User: The target is a glyoxalase-related protein domain-containing protein from Ketogulonicigenium vulgare, possibly just one domain of it: MARIDHLKTEARALRAQNPHLTHSAALESVAQSHGYRDWNTASADAQRPLELGAPVAGHYLGHAFTGRLLDVQTLDASGRQRLTVQFDTPIDVVESQHFSAYRQRATATVEANGVSPARLGNGTPQMQIWRDSRRM

The starting design is an 84-residue minibinder: NPVIEDITGNVARMAELEEDFEYFKKVIRKGIRAALRYLKEEVKSGELSKREARKLKREFMRAMRIIFKINEKLNAKLEKEANQ

Predicted structure:
Amino acid sequence: MARIDHLKTEARALRAQNPHLTHSAALESVAQSHGYRDWNTASADAQRPLELGAPVAGHYLGHAFTGRLLDVQTLDASGRQRLTVQFDTPIDVVESQHFSAYRQRATATVEANGVSPARLGNGTPQMQIWRDSRRM
Amino acid sequence: NPVIEDITGNVARMAELEEDFEYFKKVIRKGIRAALRYLKEEVKSGELSKREARKLKREFMRAMRIIFKINEKLNAKLEKEANQ
């Protein structure tokens, strides 16, 4: 369900730039810009489980990524999954000018909403992931 | 020492979140190499005395051992959850 939150964030940004838009109109516009017929269709797609090989996007340790889903392991009935993502471009997961640790793939545990319960010290999720509809 | 603190902080952040233990061992080794290289160069340049560098190294390596155990415990917990 919450995998659609990135689209909601875009809708809020669109409203900030276009104050005449209602909340509903902004959601519909963002859904259509991502190739969905309407918001209900985008919402329904966000509820579908991520499948192996799916193009994905998100944030890992606060770094934006695009990539593909290499592995999915269901952990329990609540819908928790352990995911392995292959990044399109390696990311440096270390924020230091004194060493680097580039990473081409990462494994994280997420809830059904695509958000990890694990957090950075600043509250940012370890992983937030969604289907990259722009590449479908 | 801001360099040692930066390296320590970045390795520590990863230790609480890294779900791939083999990859974490790589990260901690890279951090250790960077810290030891820095200390060696600071002694060579005269910015640190040998005594200061030894103290920093001891404190840093102690921190790395603690940080390693944090990630080891995390991955043991995740392994138990996967087996339930």

Where does it sit on the target?

Reply: All structures and binding outcomes here come from computation, and none has been measured. The binder's first helix lies along a target loop running from Val93 through His98 and Phe99, and its second helix also covers that phenylalanine. The binder loop between these helices meets target Leu61, Arg82, Arg103, Thr109, Leu120 and Gln126. The third helix reaches target Arg80 and Arg82.

User: What does Asp6Leu + Val11Arg + Glu18Tyr do?

Reply: The predicted effect is strongly negative. In the starting binder, Asp6 in the first helix hydrogen-bonds to target Ser96, Val11 grazes target Phe99, and loop residue Glu18 forms a salt bridge with target Arg103. Removing both acids may be costly, but the variant cannot be placed reliably, so its contacts are unknown.

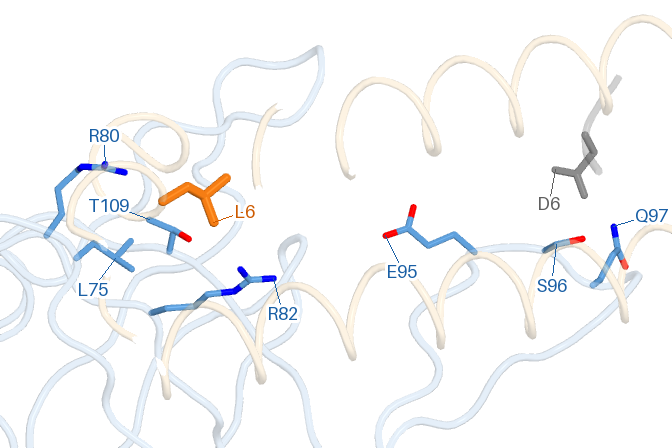
Asp6Leu is overlaid on the earlier pose, with the old side chain gray, the new one orange, and target residues including Glu95, Ser96 and Gln97 blue. Throughout, dashed lines are the polar contacts of just the one model drawn; a bond that most other predictions lack is treated as absent in the text.

User: And Ile7Phe + Arg13Glu + Ala34Ile?

Reply: The modelled interaction gets much weaker. Binder Ile7 and Ala34 normally meet target Phe99 from separate helices, while binder Arg13 rests on target Leu120. Larger side chains might crowd the phenylalanine, though there is no dependable pose to check this against.

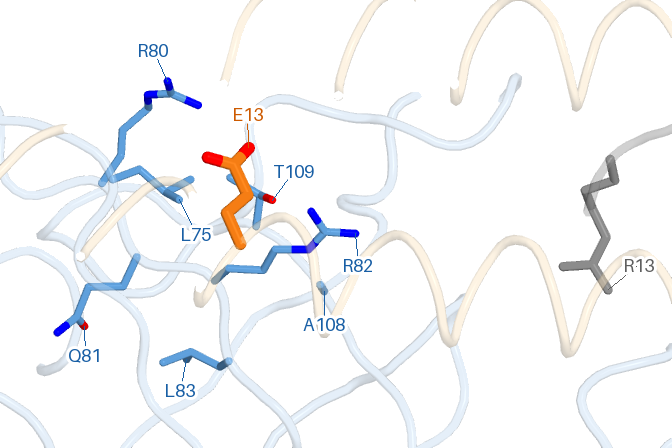
Arg13Glu is superimposed on the earlier pose, with target Leu75, Arg82 and Thr109.

User: How does Val3Phe + Glu18Trp + Asp20Glu fare?

Reply: Its predicted effect is negative. Binder Phe3 lies against target His98, as valine does. In the binder loop, Trp18 gives up the salt bridge to target Arg103 and leans on target Thr109 and Ala118, while Glu20 takes over the bridge. Binder Leu17 loses target Ala118 and Leu120, suggesting that the rearranged loop fits less well.

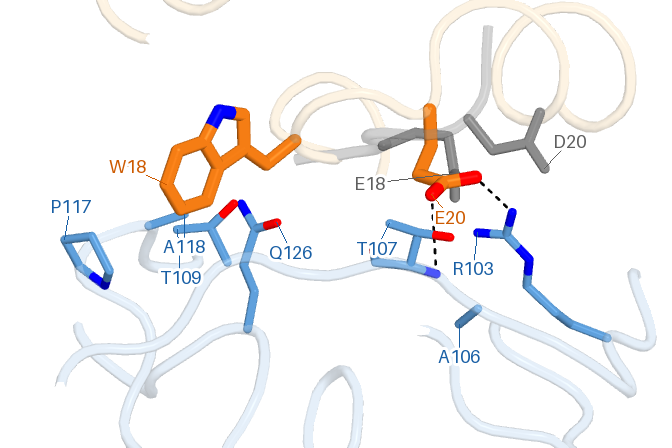
Glu18Trp + Asp20Glu appears with target Arg103, Thr109 and Ala118.

User: What about Val3Ile + Leu17Pro + Glu19Val?

Reply: This weakens the modelled interaction. Binder Ile3 keeps the contact with target His98, but Pro17 loses leucine's hydrophobic packing and its backbone hydrogen bond to target Gln126. Binder Val19 gives up glutamate's bonds to target Arg82, Thr109 and Gln126. Proline restricts the backbone and lacks an amide hydrogen, which may suit this loop poorly.

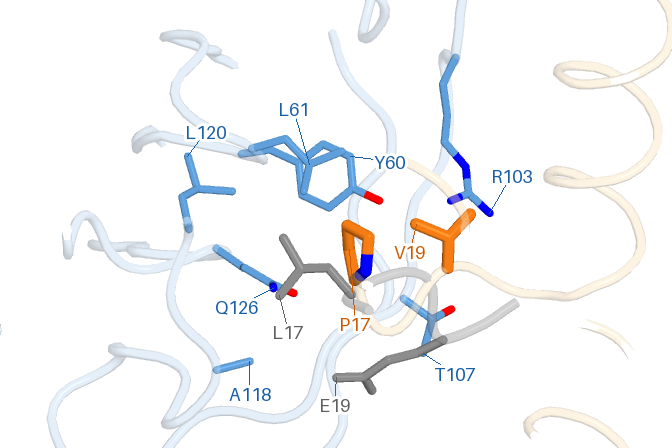
Leu17Pro + Glu19Val is shown with target Leu61, Leu120 and Gln126.

User: What happens with Val11Ala + Leu78Phe?

Reply: A large negative effect is predicted. Binder Val11 only brushes target Phe99, and Leu78, in the third helix, sits against target Arg82. The variant has no trustworthy pose, and these modest contacts do not explain so large a drop.

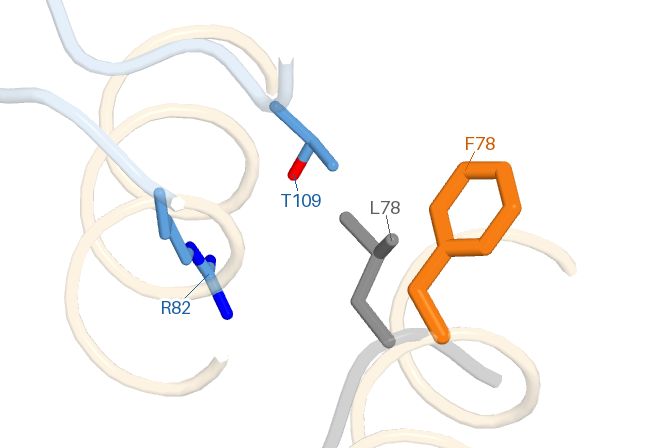
Leu78Phe is laid onto the earlier pose beside target Arg82 and Thr109.

User: And Glu19Asp + Tyr23Trp?

Reply: The modelled interaction is about unchanged. The binder's shorter Asp19 loses the bonds to target Arg82, Thr109 and Gln126. In the second helix, Trp23 covers target Val93 and Arg103 as tyrosine does, with its hydrogen bond moving from the backbone of target Ala101 to that of Tyr102. Either the glutamate's bonds are dispensable or tryptophan compensates.

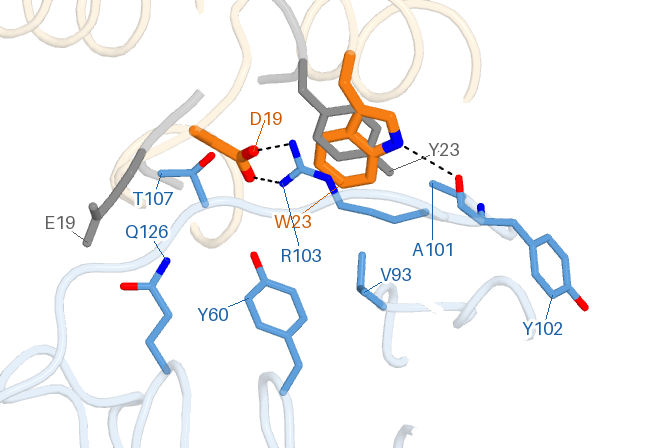
Glu19Asp + Tyr23Trp is drawn with target Val93, Tyr102 and Arg103.

User: What comes of Asn10Arg + Arg13Leu + Leu17Gln?

Reply: The predicted effect is negative. Beforehand, binder Asn10 hydrogen-bonds to the backbone of target Glu95, and binder Arg13 and Leu17 share target Leu120. Polar glutamine may be a poor match for that hydrophobic patch, but the variant's placement is too uncertain to tell.

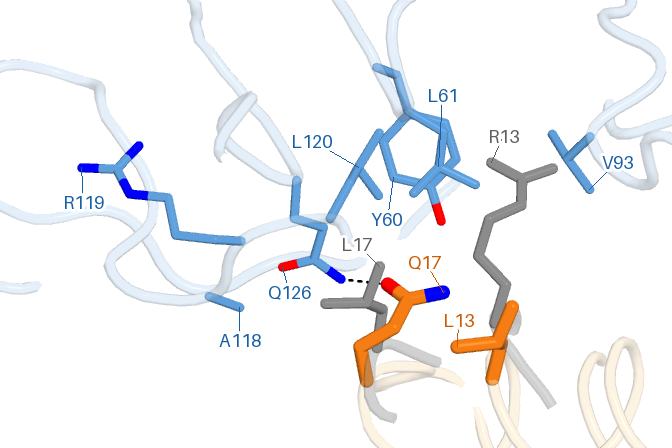
Arg13Leu + Leu17Gln appears with target Leu61, Leu120 and Gln126.

User: How about Arg13Ser + Asp20Ser?

Reply: The modelled interaction becomes far weaker. Small serines replace binder Arg13, which touches target Leu120, and binder Asp20, at the fringe of target Arg103. No reliable pose emerges, and the old contacts alone do not account for the size of the loss.

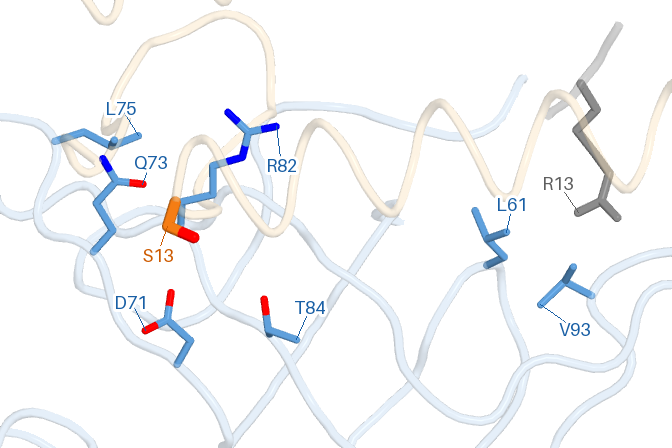
Arg13Ser is overlaid on the earlier pose, with target Leu61, Arg82 and Val93.

User: What does Asn10Ile + Glu18Gln give?

Reply: It gives a weaker modelled interaction. Binder Ile10 keeps target Phe99, but loses target Val94 and the hydrogen bond to the Glu95 backbone, which its nonpolar side chain cannot make. Binder Gln18, being neutral, loses the salt bridge to target Arg103. Binder Ile7 and Met14 also shed contacts, hinting at a less well seated first helix despite gains along the second.

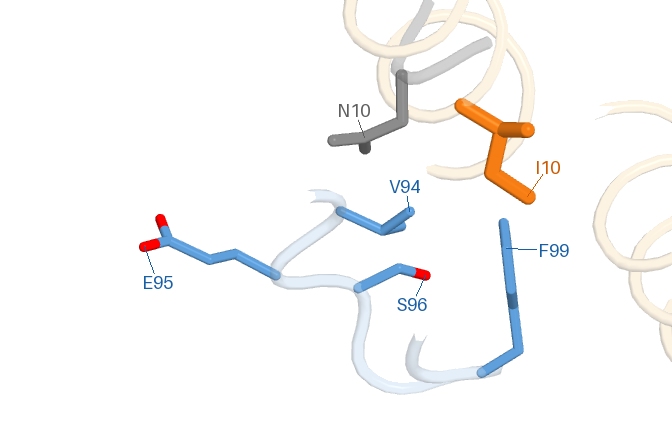
Asn10Ile is shown with target Val94, Glu95, Ser96 and Phe99.

User: And Leu78Ile alone?

Reply: The predicted effect is roughly neutral. Either isomer rests on target Arg82. Binder Leu17 loses some packing and Glu19 a hydrogen bond, without evident cost.

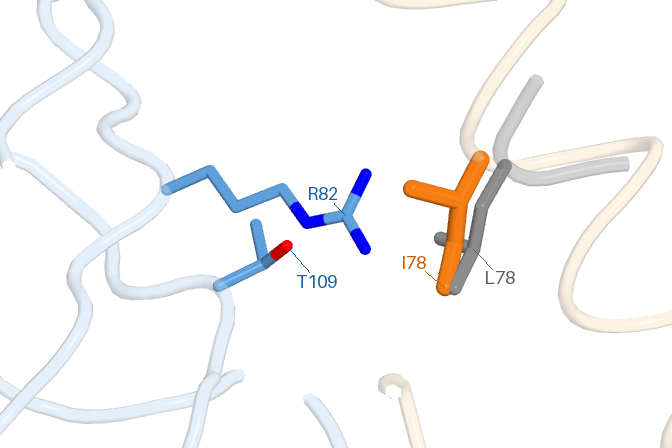
Leu78Ile is drawn beside target Arg82 and Thr109.

User: What about Asp20Asn?

Reply: The modelled interaction stays about level. Acid and amide alike only skim target Arg103, so this binder loop charge seems unnecessary here. The starting sequence is still the best design so far.

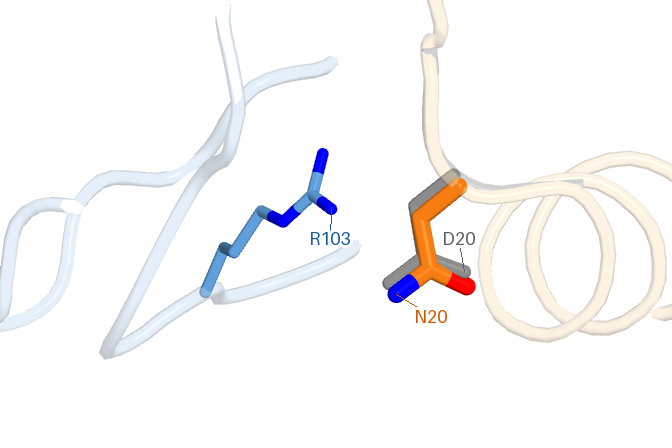
Asp20Asn appears beside target Arg103.

User: What happens with Glu81Leu?

Reply: The predicted effect is positive, making this the best design so far. In the third helix, Glu81 forms a salt bridge with target Arg80, whereas leucine hardly touches it. Elsewhere, binder Arg13 pairs with target Glu95, and binder Glu79 replaces Glu19 as the partner of target Arg82. Exposed salt bridges often contribute little because water competes for them, and giving this one up may let the binder settle differently.

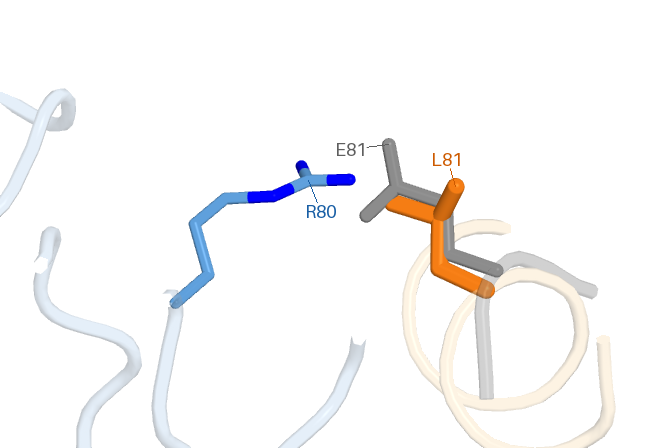
Glu81Leu is shown with target Arg80.

User: On that background, how does Glu18Gln + Gly31Ala fare?

Reply: The modelled interaction gets stronger, and both mutations are carried forward. Binder Gln18 exchanges the salt bridge for hydrogen bonds to target Tyr60 and Arg103. In the second helix, Ala31 packs against target Phe99, which glycine scarcely reaches, although binder Asn10 loses that ring. Alanine also favors helices more than glycine does. Since Gln18 also occurs in the variant with Ile10, alanine is a tempting explanation, but neither mutation is isolated.

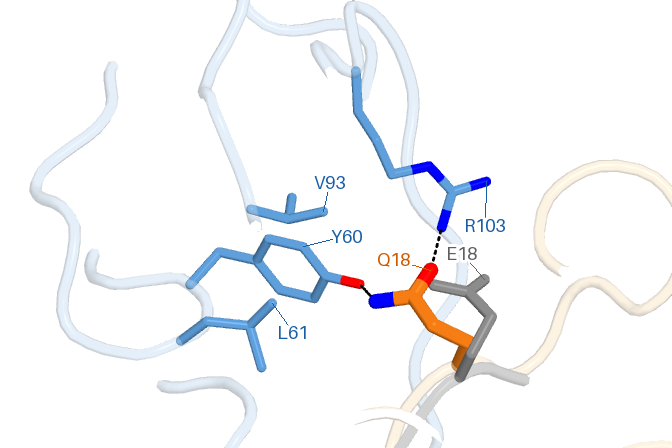
Glu18Gln is drawn with target Tyr60, Leu61, Val93 and Arg103.

User: What does Leu81Glu do now?

Reply: The reversal has a negative predicted effect, so leucine stays. In the best design so far, Leu81 lies against target Leu75, while glutamate finds no lasting partner. Binder Leu17 also loses target Leu120 and Gln126. Hydrophobic contact at position 81 appears useful in this setting.

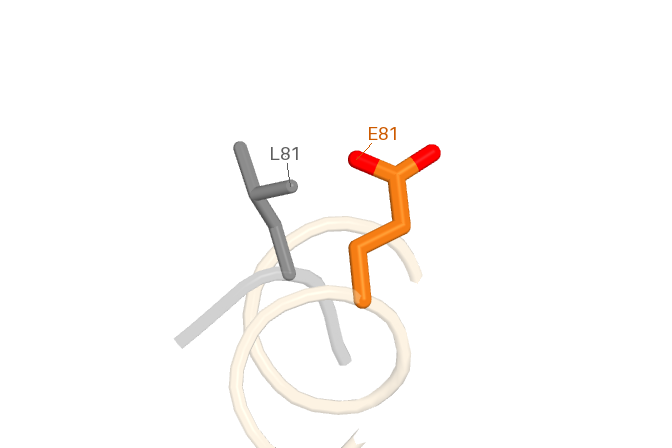
Leu81Glu is shown with the old binder laid onto the new pose and no target residue near enough to draw.

User: And Tyr23Asp + Leu81Glu?

Reply: The modelled interaction weakens. Binder Asp23 still touches target Arg103, but lacks tyrosine's packing on target Val93 and its hydrogen bonds to the target backbone at Ala101 and Tyr102. Binder Glu81 again loses target Leu75. That reversal is unfavorable by itself, so the loss cannot be pinned on Asp23.

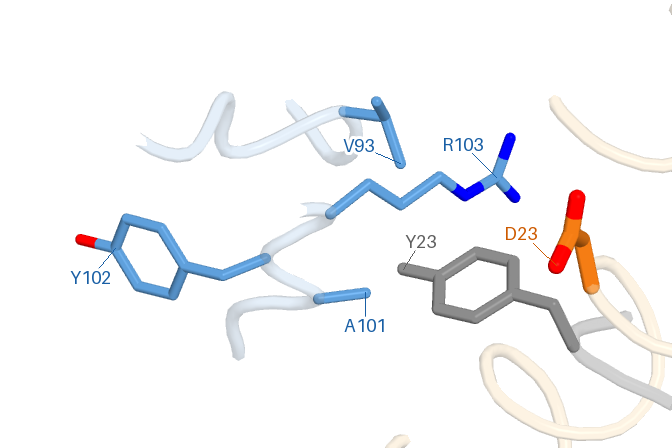
Tyr23Asp appears with target Val93, Ala101, Tyr102 and Arg103.

User: How about Asn10Glu + Met14Leu?

Reply: Little change is predicted, and the pair is not kept. Binder Glu10 retains the hydrogen bond to the backbone of target Glu95 and adds target Phe99, but brings its negative charge near that of Glu95. Further along the first helix, Leu14 only grazes target Leu61 and Val93, where methionine packs. Gains and losses may cancel.

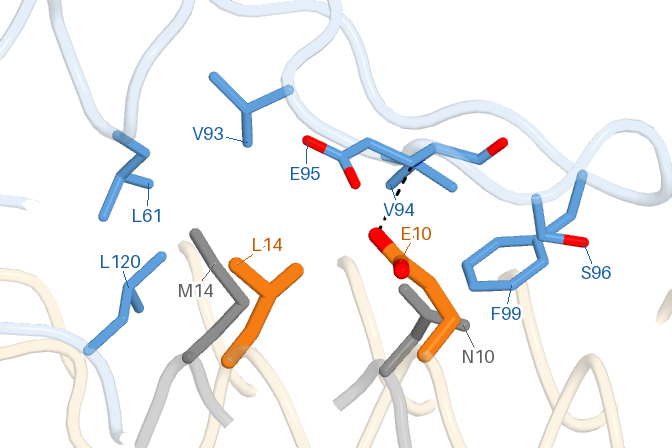
Asn10Glu + Met14Leu is drawn with target Leu61, Val93, Glu95 and Phe99.

User: What comes of Met14Leu + Gln18Asp + Tyr23Asp?

Reply: The predicted effect is positive, and all three join the best design so far. Binder Leu14 keeps target Val93 but loses Leu61. Binder Asp18 replaces glutamine's hydrogen bonds with a salt bridge to target Arg103, while binder Asp20 loses its own bridge there. Binder Asp23 stays against the same arginine, giving up tyrosine's other contacts. Acids gathered around this positive charge may outweigh the lost packing, though no single mutation can be credited.

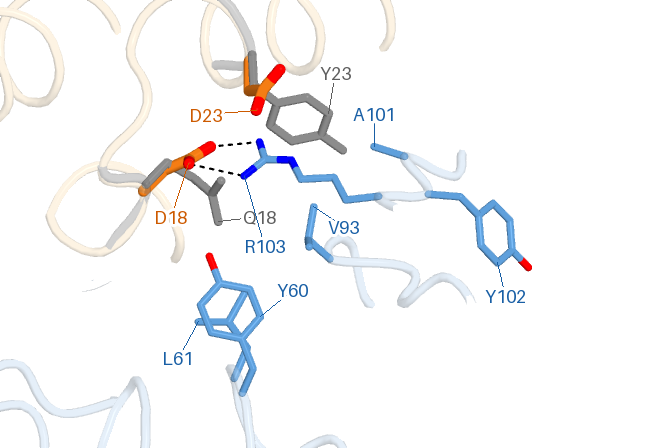
Gln18Asp + Tyr23Asp is shown with target Tyr60, Val93 and Arg103.

User: What about Asn10Glu + Arg29Lys + Leu81Glu?

Reply: The modelled interaction holds about steady, and none is adopted. Binder Glu10 again adds target Phe99 while approaching the like charge of target Glu95. Neither side chain at position 29, in the second helix, engages the target consistently. Binder Glu81 trades target Leu75 for a salt bridge with target Arg80, so leucine's advantage may depend on the surrounding sequence.

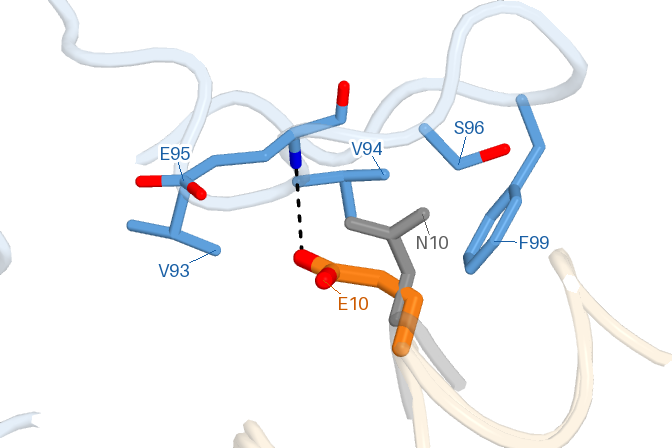
Asn10Glu appears with target Val94, Glu95, Ser96 and Phe99.

User: And Leu17Thr + Phe24Trp + Lys30Phe?

Reply: The predicted effect is strongly negative. The binder's smaller Thr17 still touches target Leu61 and Gln126, but loses target Leu120 and the backbone hydrogen bond to Gln126. In the second helix, Trp24 remains marginal to target Arg103, and Phe30 fails to reproduce lysine's packing on target Phe99 and Ala101. Binder Glu19 also leaves target Ala108 and Thr109, suggesting a disturbance that spreads along the loop.

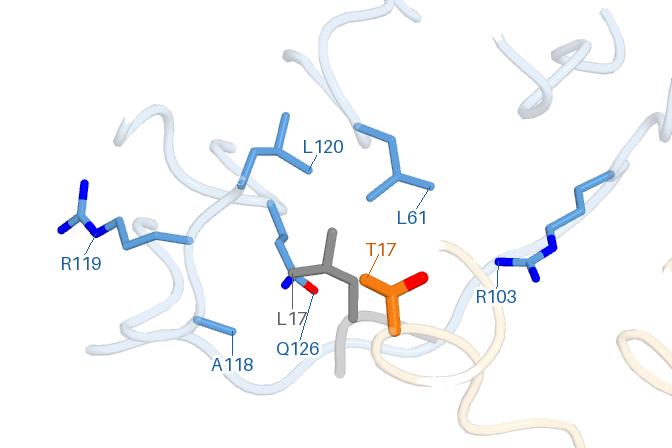
Leu17Thr is drawn with target Leu61, Leu120 and Gln126.

User: Which design is best overall?

Reply: It carries Met14Leu + Glu18Asp + Tyr23Asp + Gly31Ala + Glu81Leu. Its modelled interaction is much stronger than the starting design's, and its interface is predicted with confidence.

Its sequence is: NPVIEDITGNVARLAELDEDFEDFKKVIRKAIRAALRYLKEEVKSGELSKREARKLKREFMRAMRIIFKINEKLNAKLEKLANQ

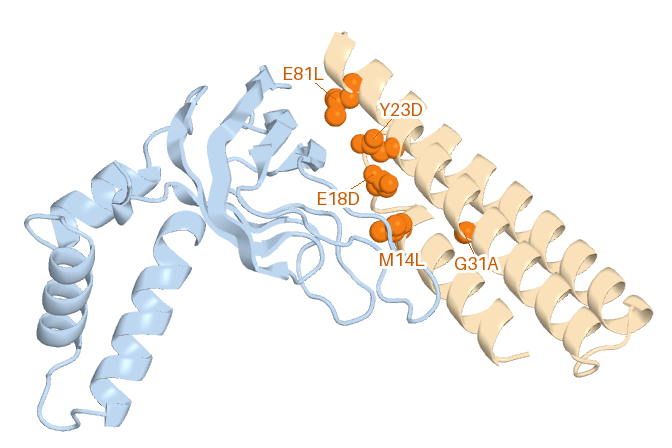
The whole final complex shows the target in pale blue and the binder in pale orange, with side chains that differ from the start as orange spheres.

User: What does this target want from a binder?

Reply: The predictions favor nonpolar packing around target His98 and Phe99, supplied by binder Val3, Ile7, the long stem of Lys30, and small alanines at 31 and 34. Alongside these, binder Asp6 hydrogen-bonds to target Ser96, and a polar residue at binder position 10 bonds to the backbone of target Glu95.

They also favor a hydrophobic residue at binder position 14 against target Val93, and leucine at 17 against target Leu61 and Leu120, with its backbone bonded to target Gln126. Target Arg103 suits acidic or hydrogen-bonding partners, here binder Asp18 and Asp23. Binder Glu19 bonds to target Thr109, though aspartate is tolerated together with Trp23. In the third helix, Glu79 pairs with target Arg82, and Leu81 meets target Leu75, with a benefit that depends on context.

The predictions disfavor variants that replace binder Leu17, put large aromatics at 18, add bulk around target Phe99, or remove binder Arg13, which in the final design bonds to the backbone of target Val93. Each of these cautions comes from combined mutations, so the part played by any one position remains an inference.